# A minibinder against ADP-ribosylation factor-like protein 2

The target is ADP-ribosylation factor-like protein 2, a small eukaryotic GTPase. The binding site joins its N-terminal helix, several loops and its C-terminal end, mixing hydrophobic patches with charged side chains.

Target sequence: MGLLTILKKMKQKERELRLLMLGLDNAGKTTILKKFNGEDIDTISPTLGFNIKTLEHRGFKLNIWDVGGQKSLRSYWRNYFESTDGLIWVVDSADRQRMDCQRELQSLLVEERLAGATLLIFANKQDLPGALSSNAIREALELDSIRSHHWCIQGCSAVTGENLLPGIDWLLDDISSRIFTAD

The starting binder has 63 residues: QDFFTDEEIELLVRAARKRYDVDEPELIRIVRAWLRRRLRKIGMTDEEIERAIERVVRRIRSQ

Folding the sequences together gives this model.
Amino acid sequence: MGLLTILKKMKQKERELRLLMLGLDNAGKTTILKKFNGEDIDTISPTLGFNIKTLEHRGFKLNIWDVGGQKSLRSYWRNYFESTDGLIWVVDSADRQRMDCQRELQSLLVEERLAGATLLIFANKQDLPGALSSNAIREALELDSIRSHHWCIQGCSAVTGENLLPGIDWLLDDISSRIFTAD
Amino acid sequence: QDFFTDEEIELLVRAARKRYDVDEPELIRIVRAWLRRRLRKIGMTDEEIERAIERVVRRIRSQ
Repeated sequence: MGLLTILKKMKQKERELRLLMLGLDNAGKTTILKKFNGEDIDTISPTLGFNIKTLEHRGFKLNIWDVGGQKSLRSYWRNYFESTDGLIWVVDSADRQRMDCQRELQSLLVEERLAGATLLIFANKQDLPGALSSNAIREALELDSIRSHHWCIQGCSAVTGENLLPGIDWLLDDISSRIFTAD
Repeated sequence: QDFFTDEEIELLVRAARKRYDVDEPELIRIVRAWLRRRLRKIGMTDEEIERAIERVVRRIRSQ
């Protein structure tokens, strides 16, 4: 039995996905997770380790790993790279001066264990006055130079919930696309 | 034995080139990581995975 036959004939469409959510401190990652679960977002503390939340959506079980983004914690991100189907990079759109945002993203793009993973960028905090547009974030992060990962940028607001599910829907569609579907 | 037929390898390589506009070293990195993730999920050992990957990489390099 050949491998492509196994993959093509498996009815399970990888119904359980591992998503890694990263971003600098205060980007709003934990708020996004709580919003997905309908949890109270009025009291959010810095993530000192990680949170795992399961989102059930479109028949998938999404295991989302929210890992702390403070500078002293970023060296631990590599502990979570293995078996990651998709990377969610959360950006504070109202914080124009976080130069390490681009540097950290670029470091992730060259990680061997993340090679080819689908990349969703949430340009978060669009509810705030002065937030950069998703197009401005796209330019600042030089997203158009990314050739090794399928990527999408989605402007969103974790506090209002706006455009969170559309971003997740794109991510699911891209992860679920088969490299060798019947064409 | 071999997990892939030659036709299956050709389809995989063609699909990967269609999905990613990158040079050969980067394409190999991507395909290796993708195969490792998928094959591990269906229970293949690291040794079996590396053998399968080697055949695919060889095909990429022959183009």

All structures and effects on binding here are computed, so they are plausible estimates, not measurements. Changes are always made in the binder, and the residues they touch belong to the target.

## Along the binder's first two helices

The first design changes arginine 40 to lysine in helix 2, where the arginine forms a salt bridge with the target's Glu82. The change is predicted to be neutral for binding, so the starting binder remains the current lead. The lysine cannot be placed reliably, though keeping the positive charge may be enough.

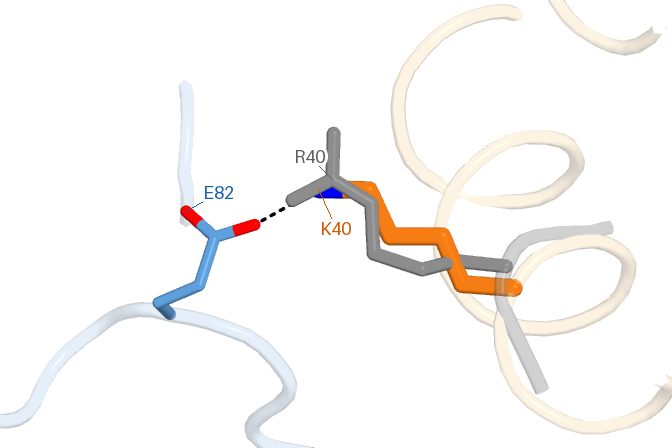
Arginine 40 to lysine near the target's Glu82, with the old side chain gray, the new one orange and target residues blue. Throughout, dashed lines are the polar contacts of just the one model drawn; the description keeps to bonds found in a majority of the models.

Next come two helix 2 changes, arginine 29 to isoleucine and tryptophan 34 to glutamate. Arg29 hydrogen-bonds to the target's Val110 backbone, while Trp34 rests on Ile179 and Phe180. With both, the modelled association seems to improve, making this the current lead. Ile29 lies against Glu112, Glu34 only grazes the target, and the binder's Leu35 now meets Phe180. The interface may have settled differently, but neither change can be credited alone.

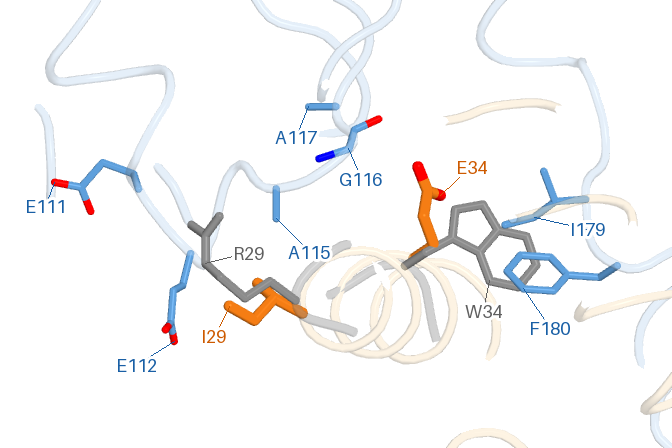
Arginine 29 to isoleucine and tryptophan 34 to glutamate, with the target's Glu112, Ile179 and Phe180.

Another design pairs leucine 12 to aspartate, in helix 1, with isoleucine 42 to valine, in helix 2. Leu12 touches the target's Leu3 and Phe180, and Ile42 touches Ile6 and Met10. The variant's predicted grip is no tighter or looser than before, and the current lead stays. Asp12 still reaches Phe180, and Val42 meets Lys9 and Met10, so enough packing may survive.

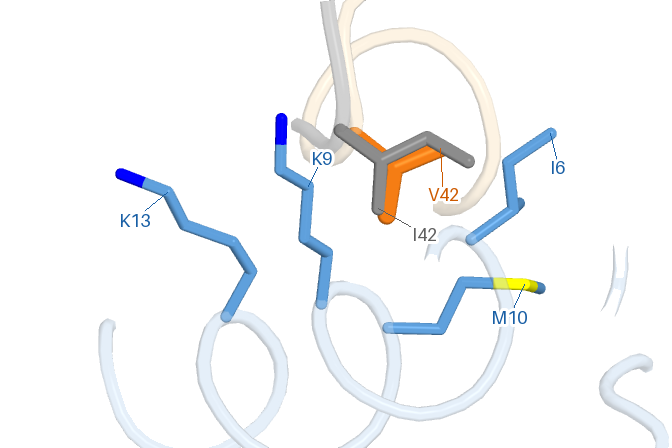
Isoleucine 42 to valine beside the target's Ile6, Lys9 and Met10.

Alanine 15 to isoleucine, in helix 1, comes with aspartate 21 to glutamine in the following loop. Ala15 touches the target's Ile179, and Asp21 makes a salt bridge with Arg147. Together they are a predicted setback and are dropped. Ile15 adds contact with Ala182, but neutral Gln21 hardly reaches Arg147. The lost charge pair or crowding at position 15 could be responsible.

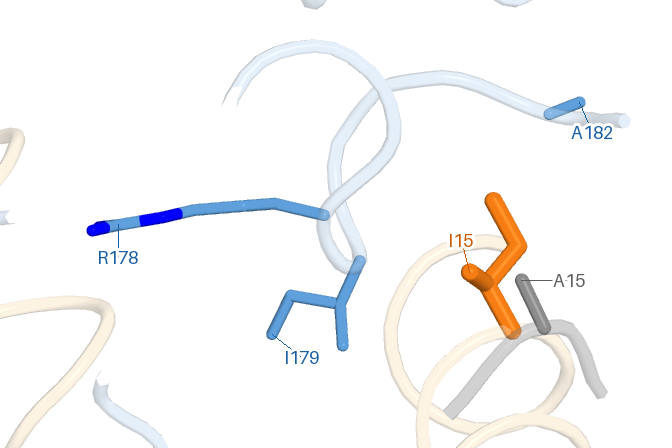
Alanine 15 to isoleucine near the target's Ile179 and Ala182.

## The target's N-terminal helix and central loops

Glutamate 8 to glutamine alters a helix 1 residue that hydrogen-bonds to the target's Leu3 backbone. The computed association seems to improve, and this becomes the current lead. Gln8 now packs against Leu3, while the binder's Phe4 loses that contact. A neutral amide probably sits more comfortably than a charge beside this hydrophobic stretch.

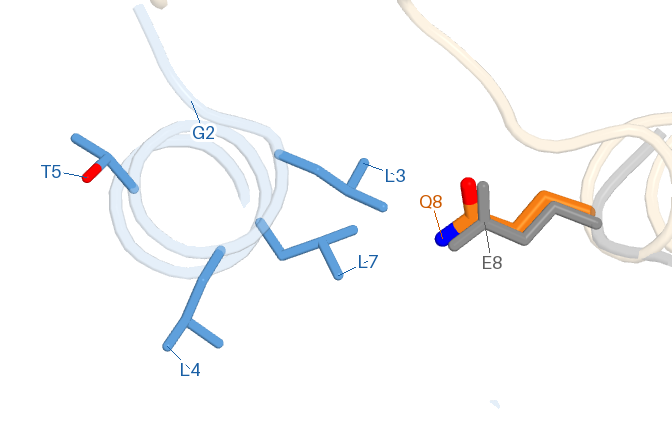
Glutamate 8 to glutamine beside the target's Leu3.

The next design combines glutamine 8 to glutamate with isoleucine 42 to lysine. Gln8 rests on the target's Leu3, and Ile42 on Ile6, Lys9, Met10 and Lys13. The predicted grip is looser, so both are discarded. Glu8 merely brushes Thr5, and Lys42 touches Gln12 instead of the isoleucine's partners. Lysine may be unwelcome near the target's own lysines, but reverting position 8 could explain the loss by itself.

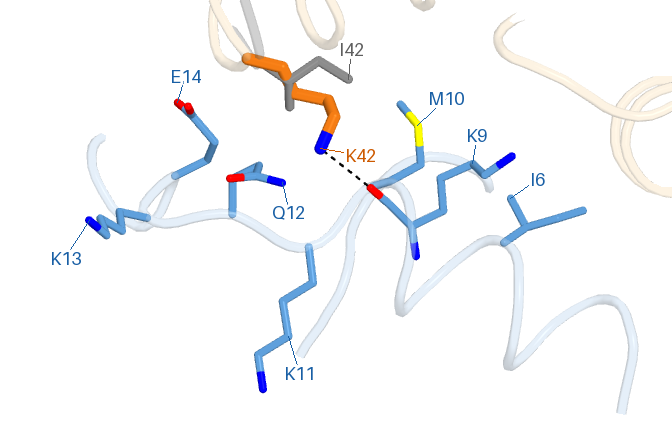
Isoleucine 42 to lysine along the target's Ile6, Met10, Gln12 and Lys13.

Arginine 37 to phenylalanine replaces a helix 2 residue that touches the target's Ser83 and hydrogen-bonds to the backbones of Arg113 and Ala115, close to the like-charged Arg178. This is a large predicted setback and is not kept. No dependable pose emerges for the phenylalanine. Its ring cannot donate hydrogen bonds, which likely removes an anchor.

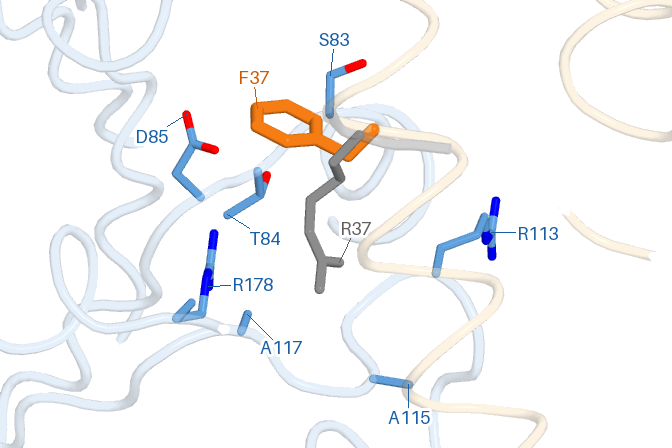
Arginine 37 to phenylalanine, with the variant laid onto the earlier design's pose, near the target's Ser83, Arg113 and Ala115.

Phenylalanine 3 to tryptophan enlarges a residue in the binder's opening loop that lies on the target's Ile6. The modelled association seems to improve, and this design takes over as the current lead. Trp3 keeps the same partner, so the gain may come from a broader ring covering more hydrophobic surface.

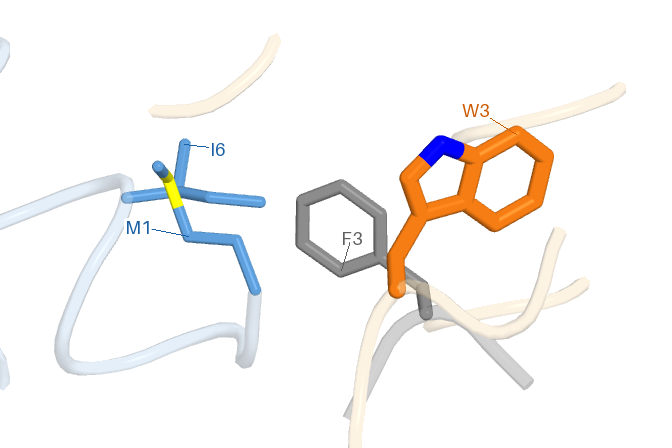
Phenylalanine 3 to tryptophan with the target's Met1 and Ile6.

## Around the target's Asp85 and Glu112

Arginine 38 to glutamine, in helix 2, accompanies valine 56 to alanine, in helix 3. Arg38 touches the target's Phe180 and sits near Arg178, while Val56 makes no lasting target contact. The predicted grip is tighter, and both changes enter the current lead. Gln38 hydrogen-bonds to Asp85, and Ala56 stays off the interface. Trading repulsion for a hydrogen bond is a plausible reason, although the two changes are not tested separately.

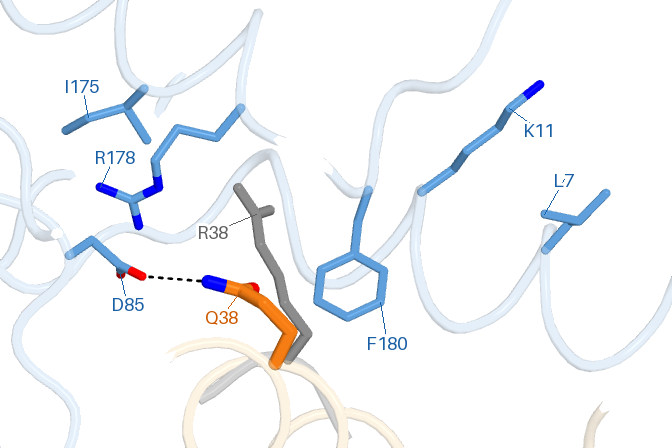
Arginine 38 to glutamine near the target's Asp85, Arg178 and Phe180.

Next are phenylalanine 4 to glutamine, in the opening loop, and lysine 41 to leucine, in helix 2. Phe4 rests on the target's Ile6, while Lys41 touches Lys13 and forms a salt bridge with Asp85. The pair is a major predicted setback and is set aside. Neither new residue holds a steady contact, and the binder's Gln38 loses its bond to Asp85. Lost packing, lost charge pairing or both may be to blame.

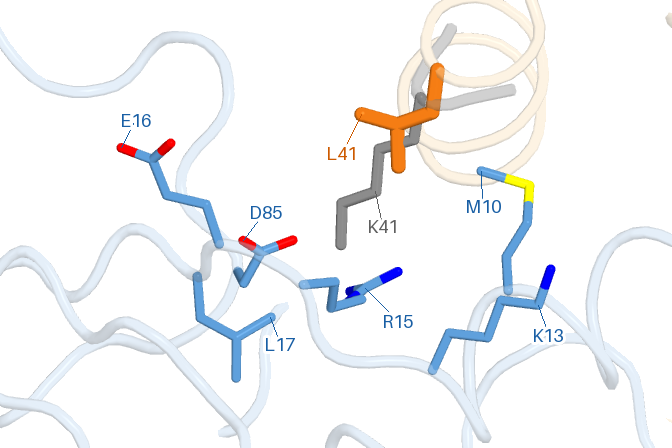
Lysine 41 to leucine near the target's Lys13 and Asp85.

Aspartate 21 to glutamate is tried with isoleucine 29 to phenylalanine. Asp21 by now only skims the target's Arg147, and Ile29 lies against Glu112. The computed association seems to deteriorate sharply, and the current lead stands. Both replacements keep those partners, although the binder's Gln38 again loses Asp85. The local contacts do not explain so large a drop.

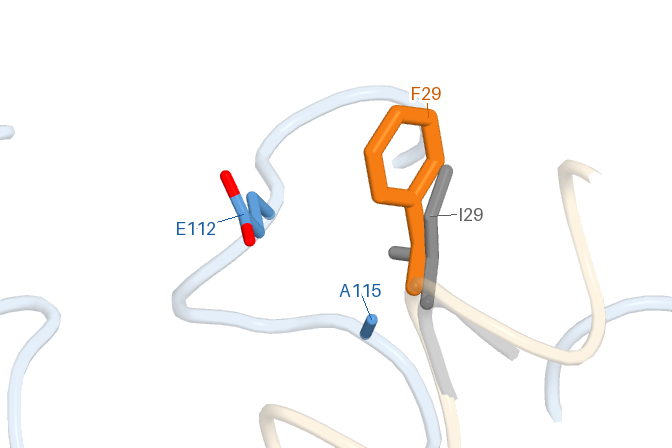
Isoleucine 29 to phenylalanine beside the target's Glu112 and Ala115.

## The target's Phe180 patch

Glutamate 34 to phenylalanine changes a residue that now packs against the target's Arg178 and Phe180 and forms a salt bridge with Arg178. The predicted grip is looser, so glutamate stays. Phe34 touches Arg178, Ile179 and Phe180, but the extra packing apparently cannot replace the charge pair.

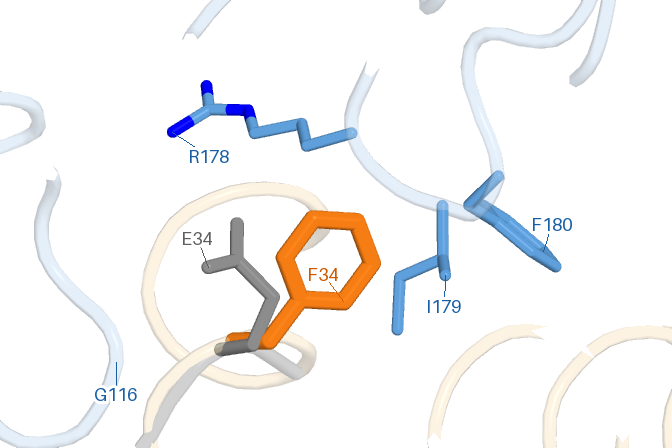
Glutamate 34 to phenylalanine with the target's Arg178, Ile179 and Phe180.

Leucine 12 to glycine removes a side chain resting on the target's Phe180. This is a large predicted setback and is not carried forward. Gly12 scarcely reaches Ile179 or Phe180. Since aspartate was tolerated here in an earlier pair, the likely trouble is having no side chain at all, along with glycine's tendency to destabilize helices.

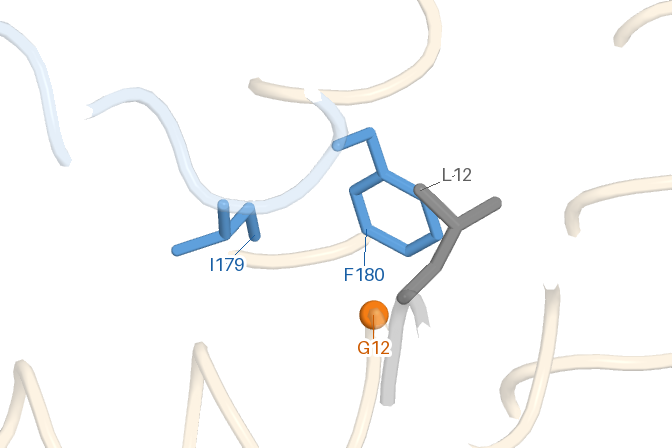
Leucine 12 to glycine near the target's Ile179 and Phe180.

## The target's loops

Valine 22 to aspartate alters a binder loop residue nestled against the target's Arg147 and Ser148. The modelled association seems to deteriorate greatly, so valine is retained. The aspartate's position is uncertain. Despite the nearby arginine, this spot probably needs nonpolar packing more than a negative charge.

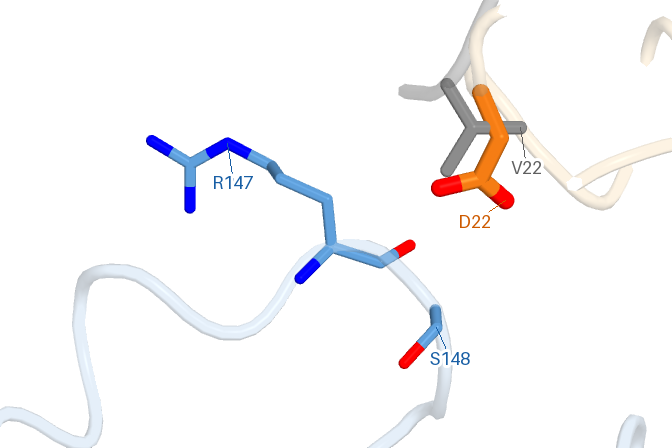
Valine 22 to aspartate near the target's Arg147 and Ser148.

Tryptophan 3 to phenylalanine is combined with arginine 37 to lysine. Trp3 covers the target's Met1 and Ile6, while Arg37 hydrogen-bonds to the backbones of Thr84, Arg113 and Ala115. The predicted grip is far looser, and neither change is kept. Neither new side chain can be located with confidence. Lysine probably cannot reproduce arginine's spread of hydrogen bonds, though undoing the tryptophan may also contribute.

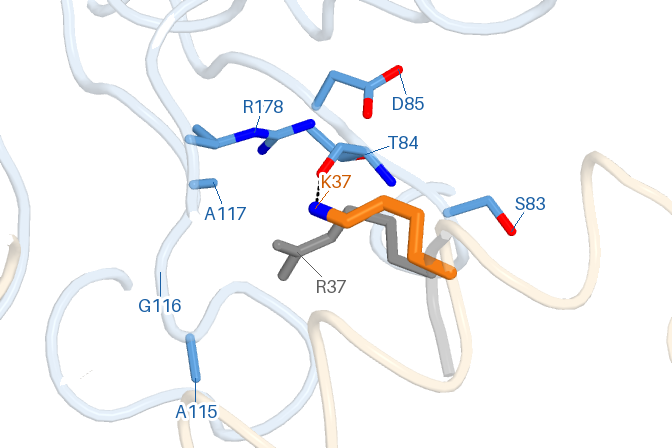
Arginine 37 to lysine near the target's Ser83, Thr84 and Ala115.

Lysine 41 to arginine replaces a residue that touches the target's Lys13 and pairs with Asp85. It is a predicted setback, leaving the current lead in place. Arg41 keeps the salt bridge but loses Lys13, and the binder's Ile30 and Glu34 lose packing on Ala115 and Arg178, respectively. The bulkier group may nudge helix 2 out of position.

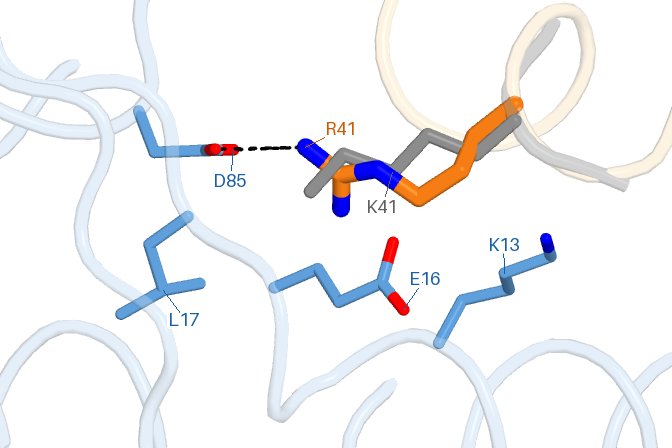
Lysine 41 to arginine with the target's Lys13 and Asp85.

## What this target wants

The best design carries Trp3, Gln8, Ile29, Glu34, Gln38 and Ala56. It is predicted to bind far better than the starting binder, with a confidently modelled interface.

Final sequence: QDWFTDEQIELLVRAARKRYDVDEPELIIIVRAELRRQLRKIGMTDEEIERAIERAVRRIRSQ

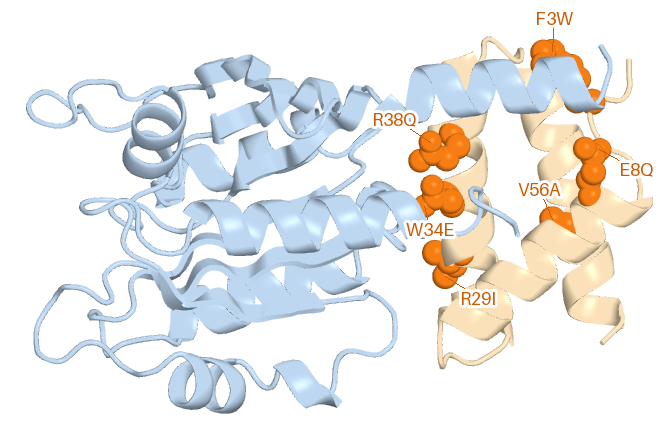
The final complex, with the target pale blue, the binder pale orange and side chains that differ from the start as orange spheres.

Against the target's N-terminal end, the predictions favor aromatic binder residues at 3 and 4, neutral glutamine at 8 and a branched nonpolar residue at 42. Elsewhere they favor compact packing, with Leu12 on the target's Phe180, Val22 on Arg147 and Ser148, and Ile29 on Glu112.

The favored polar contacts come from the binder's Arg37 to the target's backbone, Glu34 to Arg178, Gln38 and Lys41 to Asp85, and a positive residue at 40 to Glu82. The binder's Arg19 and Tyr20 also hydrogen-bond to the target, but were never varied.

The predictions argue against replacing Arg37, or placing glycine at 12, aspartate at 22, phenylalanine at 34 or arginine at 41. Preferences at 4, 29, 38 and 42 are less certain, because those positions only changed alongside others.